# A nanobody against a Bacillaceae MerR-type regulator

The target was a MerR-type regulator from Bacillaceae, possibly a single domain of it: ATLSLGLLETSNQGLDEEHQENEFEQITDAVNTFIYSIYDVRDDNREERQKDAELVVTKDMMERFFPETEEETTLSMEYRIKDINIYPSVEKESALVVFEGSTVNLNNGQREDNRITVEAFLQNEGEKWIVNDFKQIHAETLGS

The starting binder was this nanobody (VHH): EVQLVESGGGLVQAGGSLRLSCVASGITESLFGMAWYRQPPGNERDWVATILLGFIDYADSVKGRFTVSRDNAKNTLYLQMNSLEPEDTATYYCWDLLRGIWGQGTLVTVSS

The site centred on target strands bearing Met77, Tyr79, Thr103, Asn105 and Glu112, which faced the binder's CDR2. Target helices presented Ile38, Tyr39, Arg46, Arg64 and Phe65 to CDR1 and CDR3, while the target loop from Pro67 to Ser76 met CDR3 and the framework. Numbering is sequential along each chain and follows no antibody scheme.

All structures and binding outcomes here were predicted, and none was measured. Each design changed the incumbent, the best binder up to that point, and was compared with it.

## The CDR3 backbone and the edge of CDR2

When Gly100 to Met was introduced into the starting binder, predicted binding declined sharply. This CDR3 glycine had made a backbone hydrogen bond to target Thr69, and the variant could not be placed reliably. Glycine allows tight turns and close approaches, either of which methionine may have prevented.

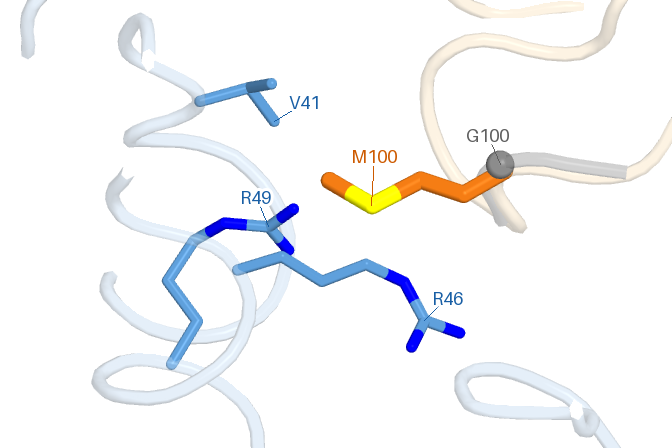
Gly100 to Met, laid onto the earlier pose near target Val41, Arg46 and Arg49, with the old residue gray, the new one orange and the target's residues blue, as in all close-ups. Only one of the repeated predictions is pictured each time, with dashes for its possible hydrogen bonds; a bond that most other predictions lack is treated as absent in the text.

Predicted binding with Asp57 to Ser, in CDR2, worsened greatly. The aspartate had both hydrogen-bonded to and rested against target Asn105, whereas the serine design had no dependable binding mode. Serine is also polar, but perhaps lacked the necessary reach or charge.

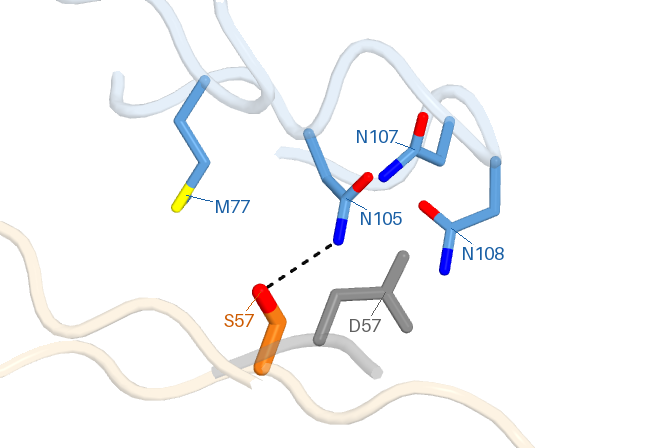
Asp57 to Ser, with target Met77, Asn105, Asn107 and Asn108.

## The helix-facing side of CDR1 and CDR3

The Phe32 to Leu variant, altered in CDR1, was predicted to bind far more weakly than the incumbent. Phenylalanine had touched target Tyr39 and Tyr79, but leucine reached only Tyr39. The binder shifted, losing the salt bridge from its Arg45 to target Glu71 and the contact of its Leu52 with target Glu78. A broad, flat ring apparently suited this spot better than a smaller branched chain.

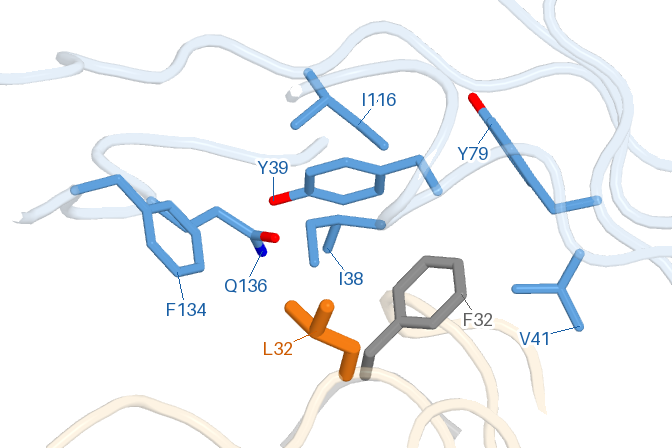
Phe32 to Leu, with target residues including Tyr39, Val41 and Tyr79.

With Phe32 to Leu and Leu98 to Arg both in place, modelled binding fell steeply. CDR3's Leu98 had lain against target Ile38 and Phe65, and the double variant found no convincing pose. A charge would fit poorly on that nonpolar patch, but Phe32 to Leu was already damaging alone, so arginine's share was unclear. The starting binder remained the incumbent.

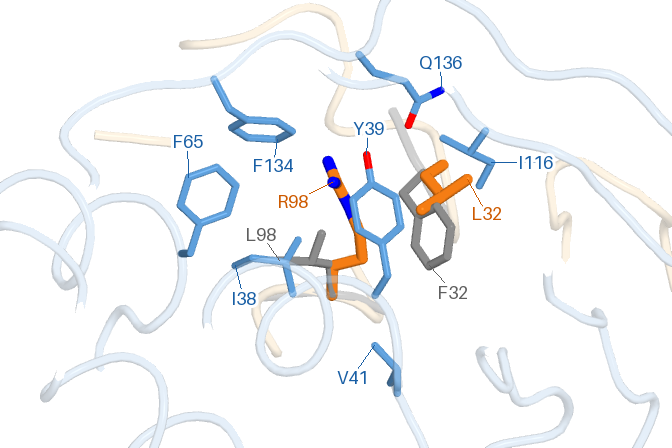
Phe32 to Leu and Leu98 to Arg, laid onto the earlier pose near target Ile38, Tyr39 and Phe65.

## The target's strands and the neighbouring nonpolar patch

Phe55 to Ser, within CDR2, favored predicted binding. The ring had covered target Met77, Thr103, Asn105, Gln110 and Glu112. Serine still touched Met77 and Thr103, and added hydrogen bonds to Thr103 and Glu112, the latter through both side chain and backbone. Binder Leu53 also reached target Thr103, although the salt bridge from binder Arg45 was lost. This largely polar surface seemed to reward hydrogen bonding over bulk, and the design became the incumbent.

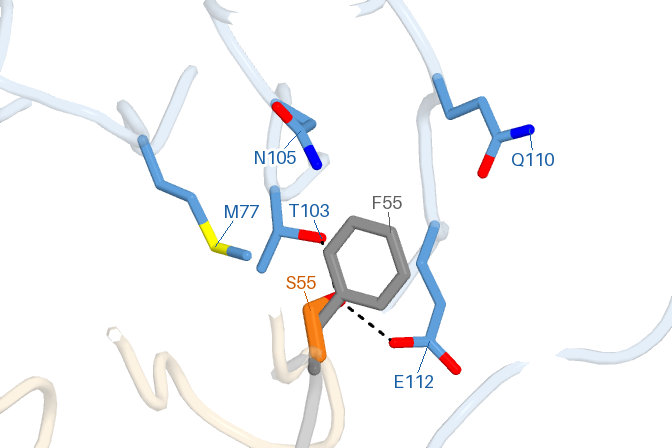
Phe55 to Ser, with target Met77, Thr103, Asn105, Gln110 and Glu112.

When Leu53 to Gly and Leu97 to Ile were introduced together, computed binding dropped a long way. Leu53 in CDR2 had contacted target Tyr79, Thr103 and Asn114, and Leu97 in CDR3 had contacted target Val41. No trustworthy pose emerged. Removing a whole side chain at 53 was a plausible cause, though isoleucine's different branching could also have mattered.

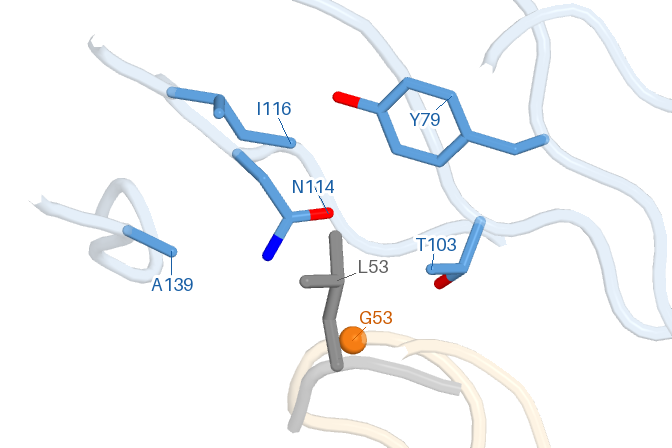
Leu53 to Gly, laid onto the earlier pose near target Tyr79, Thr103 and Asn114.

Predicted binding with Phe32 to Gly and Leu98 to Tyr was much worse. The binder sat in a different orientation, where Gly32 only grazed target Met77 in place of the ring's two tyrosine contacts. Residue 98 left target Ile38 and Phe65 for Tyr79, Thr103 and Ile116, with a backbone hydrogen bond to Asn114. These new contacts apparently could not replace the original arrangement.

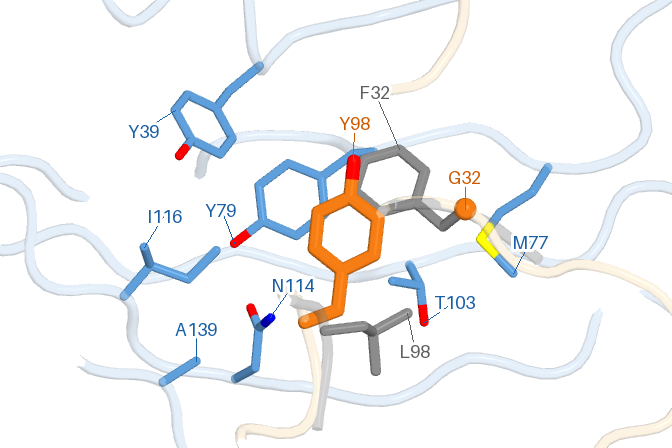
Phe32 to Gly and Leu98 to Tyr, with the old binder laid onto the new pose near target Met77, Tyr79, Thr103 and Asn114.

The variant combining Leu53 to Trp and Gly54 to Ser was predicted to bind more strongly than the incumbent. Tryptophan kept leucine's contacts with target Tyr79 and Asn114, left Thr103, and extended to Tyr39, Ile116, Gln136 and Ala139. Where glycine had only brushed target Glu112, Ser54 hydrogen-bonded to both Glu112 and Thr141. Binder Leu97 regained target Leu75, while binder Ser55 lost its bond to target Thr103. The wider ring and the added hydroxyl could each have helped, as neither was tested alone. Both were carried forward in the new incumbent.

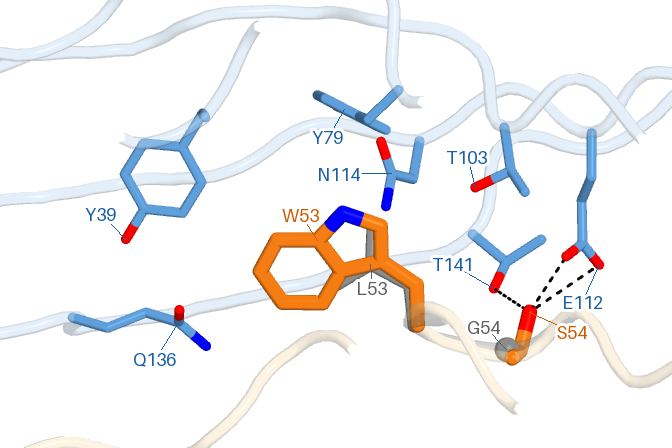
Leu53 to Trp and Gly54 to Ser, with target residues including Tyr39, Tyr79, Glu112 and Thr141.

With Thr50 to Ile and Ser55 to Leu in CDR2, predicted binding fell heavily. Isoleucine kept threonine's contact with target Met77 but lost its hydrogen bond to Ser76. Leucine touched target Met77, Thr103, Gln110 and Glu112, yet bonded to Glu112 only through its backbone. Two hydroxyls had gone at once, and the extra nonpolar contact seemingly did not compensate.

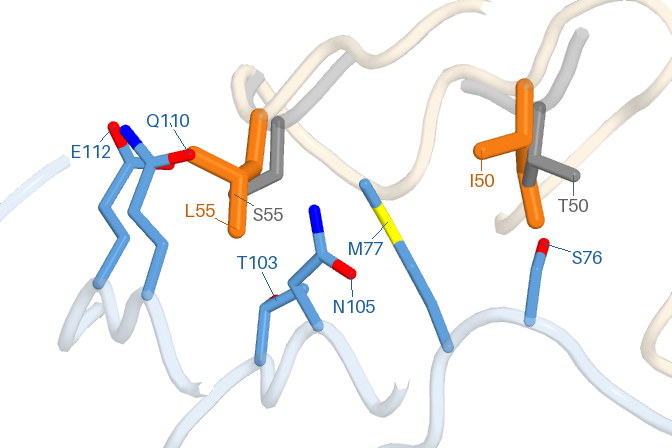
Thr50 to Ile and Ser55 to Leu, with target residues including Ser76, Met77 and Glu112.

## Arg99 in CDR3 and Leu52 in CDR2

Arg99 to Asp strongly disfavored modelled binding. The arginine had lain along target Phe65 and Pro67, hydrogen-bonded to the backbone of Arg64, and used its own backbone to bond to Arg46. Aspartate held no lasting contact, and the binder moved. Reversing the charge near target Arg64 might have looked attractive, but arginine's reach and hydrogen bonding probably outweighed any repulsion.

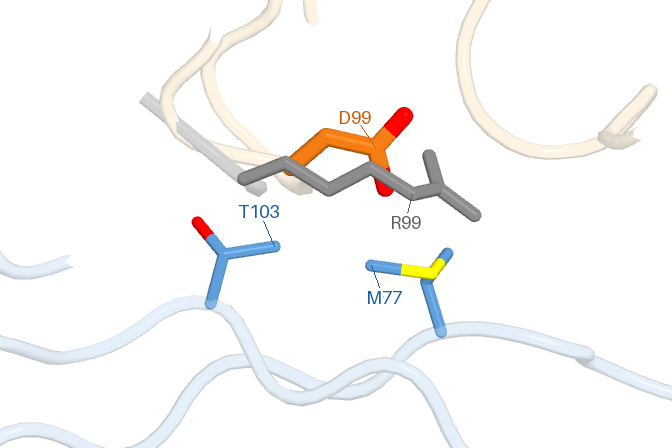
Arg99 to Asp, with the old binder laid onto the new pose near target Met77 and Thr103.

When Leu52 to Phe was introduced into the incumbent, predicted binding declined greatly. Both residues contacted target Met77, Tyr79 and Thr103, so the local contacts did not explain the result. Elsewhere, binder Trp47 lost its hydrogen bond to target Ser76 and binder Leu97 left target Val41, suggesting that the larger ring disturbed the overall fit.

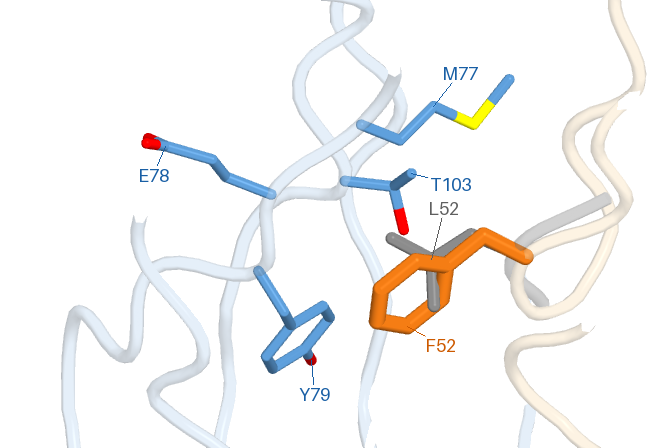
Leu52 to Phe, with target Met77, Glu78, Tyr79 and Thr103.

Computed binding with Leu52 to Met and Arg99 to Leu worsened by a wide margin. Methionine kept target Met77 and Thr103 but traded Tyr79 for Asn105 and Glu112. Leu99 retained the contacts with target Arg46 and Phe65, losing Pro67 and the bond to Arg64. In the framework, Tyr37 stopped packing against target Thr73, and Trp47 lost its bond to target Ser76. The damage could not be assigned to either change alone.

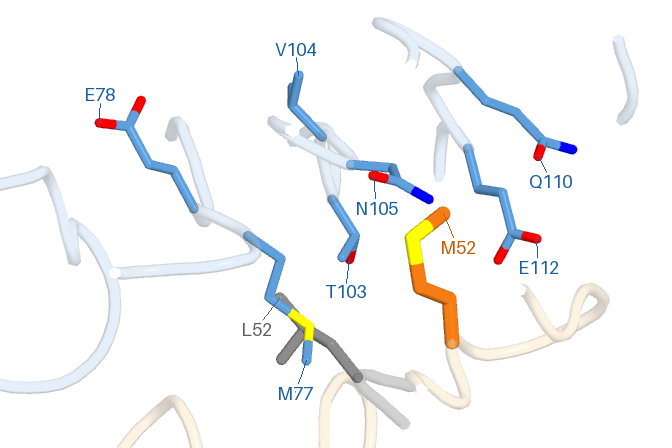
Leu52 to Met, with target residues including Met77, Thr103, Asn105 and Glu112.

The Leu52 to Gln variant was expected to bind far more weakly than the incumbent. Glutamine gained a hydrogen bond to target Thr103 but gave up Met77 and Tyr79. The pose moved, and binder Leu97 lost target Leu75. Together with the phenylalanine and methionine designs, this suggested that position 52 needed leucine's shape as well as its nonpolar character.

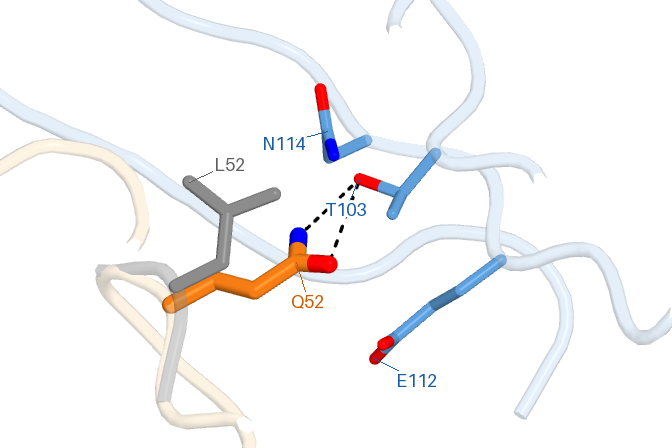
Leu52 to Gln, with the old binder laid onto the new pose near target Thr103, Glu112 and Asn114.

## Around target Arg64 and Phe65

With Glu29 to Tyr in CDR1, predicted binding fell sharply. The glutamate had formed a salt bridge with target Arg64 while resting against Phe65 and Phe134. Tyrosine made no stable contact, the binder shifted, and its Thr28 lost a hydrogen bond to that same arginine. The charge pair had probably helped to position the loop.

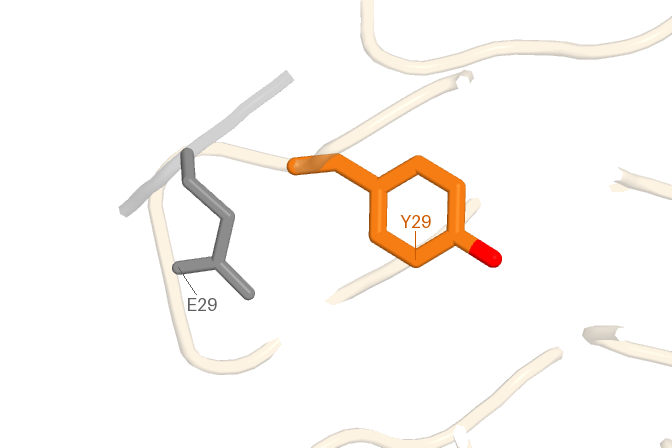
Glu29 to Tyr, with the old binder laid onto the new pose and no target residue near enough to be drawn.

Phe32 to Tyr together with Arg99 to Lys greatly disfavored predicted binding. In the incumbent, Phe32 touched target Tyr39 and Val41, and Arg99 held its contacts around target Arg64 and Phe65. The variant could not be positioned with confidence. Both changes were conservative, but the added hydroxyl may not have fitted, or lysine may have been a poor substitute for arginine's hydrogen-bonding head.

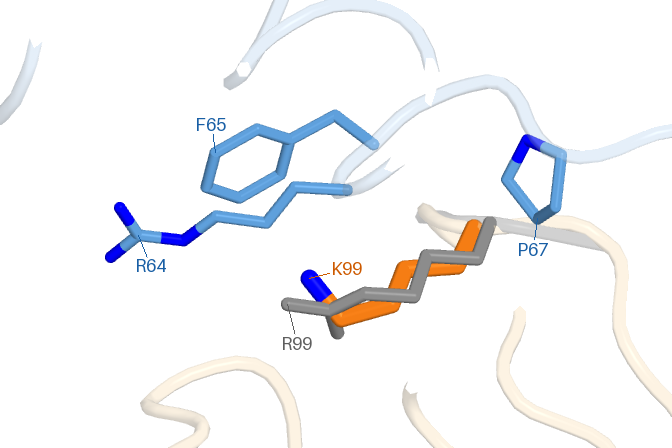
Arg99 to Lys, laid onto the earlier pose near target Arg64, Phe65 and Pro67.

When Glu29 to Met was introduced, modelled binding declined steeply, and no reliable pose remained. Methionine could in principle lie against target Phe65 and Phe134, but could not form the salt bridge to Arg64. As with tyrosine, the missing negative charge was the likely cause.

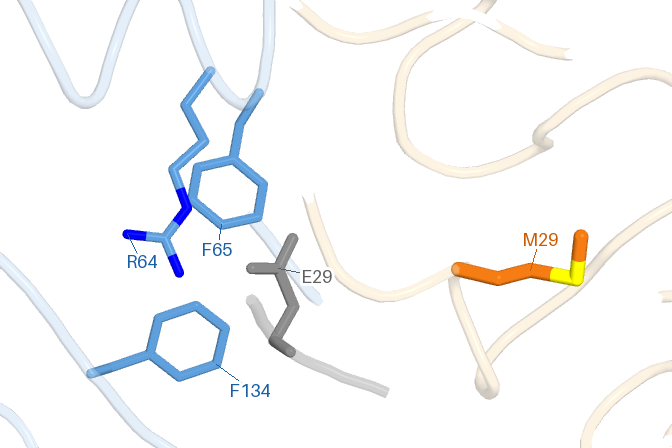
Glu29 to Met, laid onto the earlier pose near target Arg64, Phe65 and Phe134.

## What the target wanted from a binder

The best design carried Leu53 to Trp, Gly54 to Ser and Phe55 to Ser. It had a confidently modelled interface and was predicted to bind better than the start.

Its sequence was: EVQLVESGGGLVQAGGSLRLSCVASGITESLFGMAWYRQPPGNERDWVATILWSSIDYADSVKGRFTVSRDNAKNTLYLQMNSLEPEDTATYYCWDLLRGIWGQGTLVTVSS

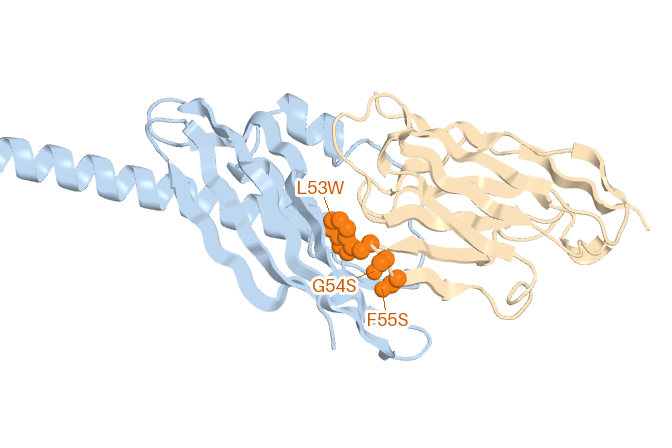
The whole final complex, with the target pale blue, the binder pale orange and the side chains that differ from the start as orange spheres.

In CDR2, the predictions favored a small hydroxyl side chain at 55, facing target Glu112. They also favored the pairing of a broad aromatic at 53, spanning target Tyr39, Tyr79 and Ile116, with a serine at 54 bonding to target Glu112 and Thr141.

Single changes supported keeping the binder's acidic Glu29 opposite target Arg64, the Phe32 ring against target Tyr39, and compact Leu52 against target Met77 and Tyr79. They likewise supported Asp57 for target Asn105, long Arg99 along target Phe65 and Pro67, and Gly100 beside target Thr69. The case for the binder's Thr50 hydroxyl and nonpolar Leu97 and Leu98 was less certain, since these were only changed in combination. Framework Tyr37, Arg45, Trp47 and Trp102 met target residues between Glu71 and Ser76 but were never varied.

The predictions argued against removing the charge at 29 or 57, reversing it at 99, shrinking the ring at 32, adding bulk at 52 or 100, and making 52 polar.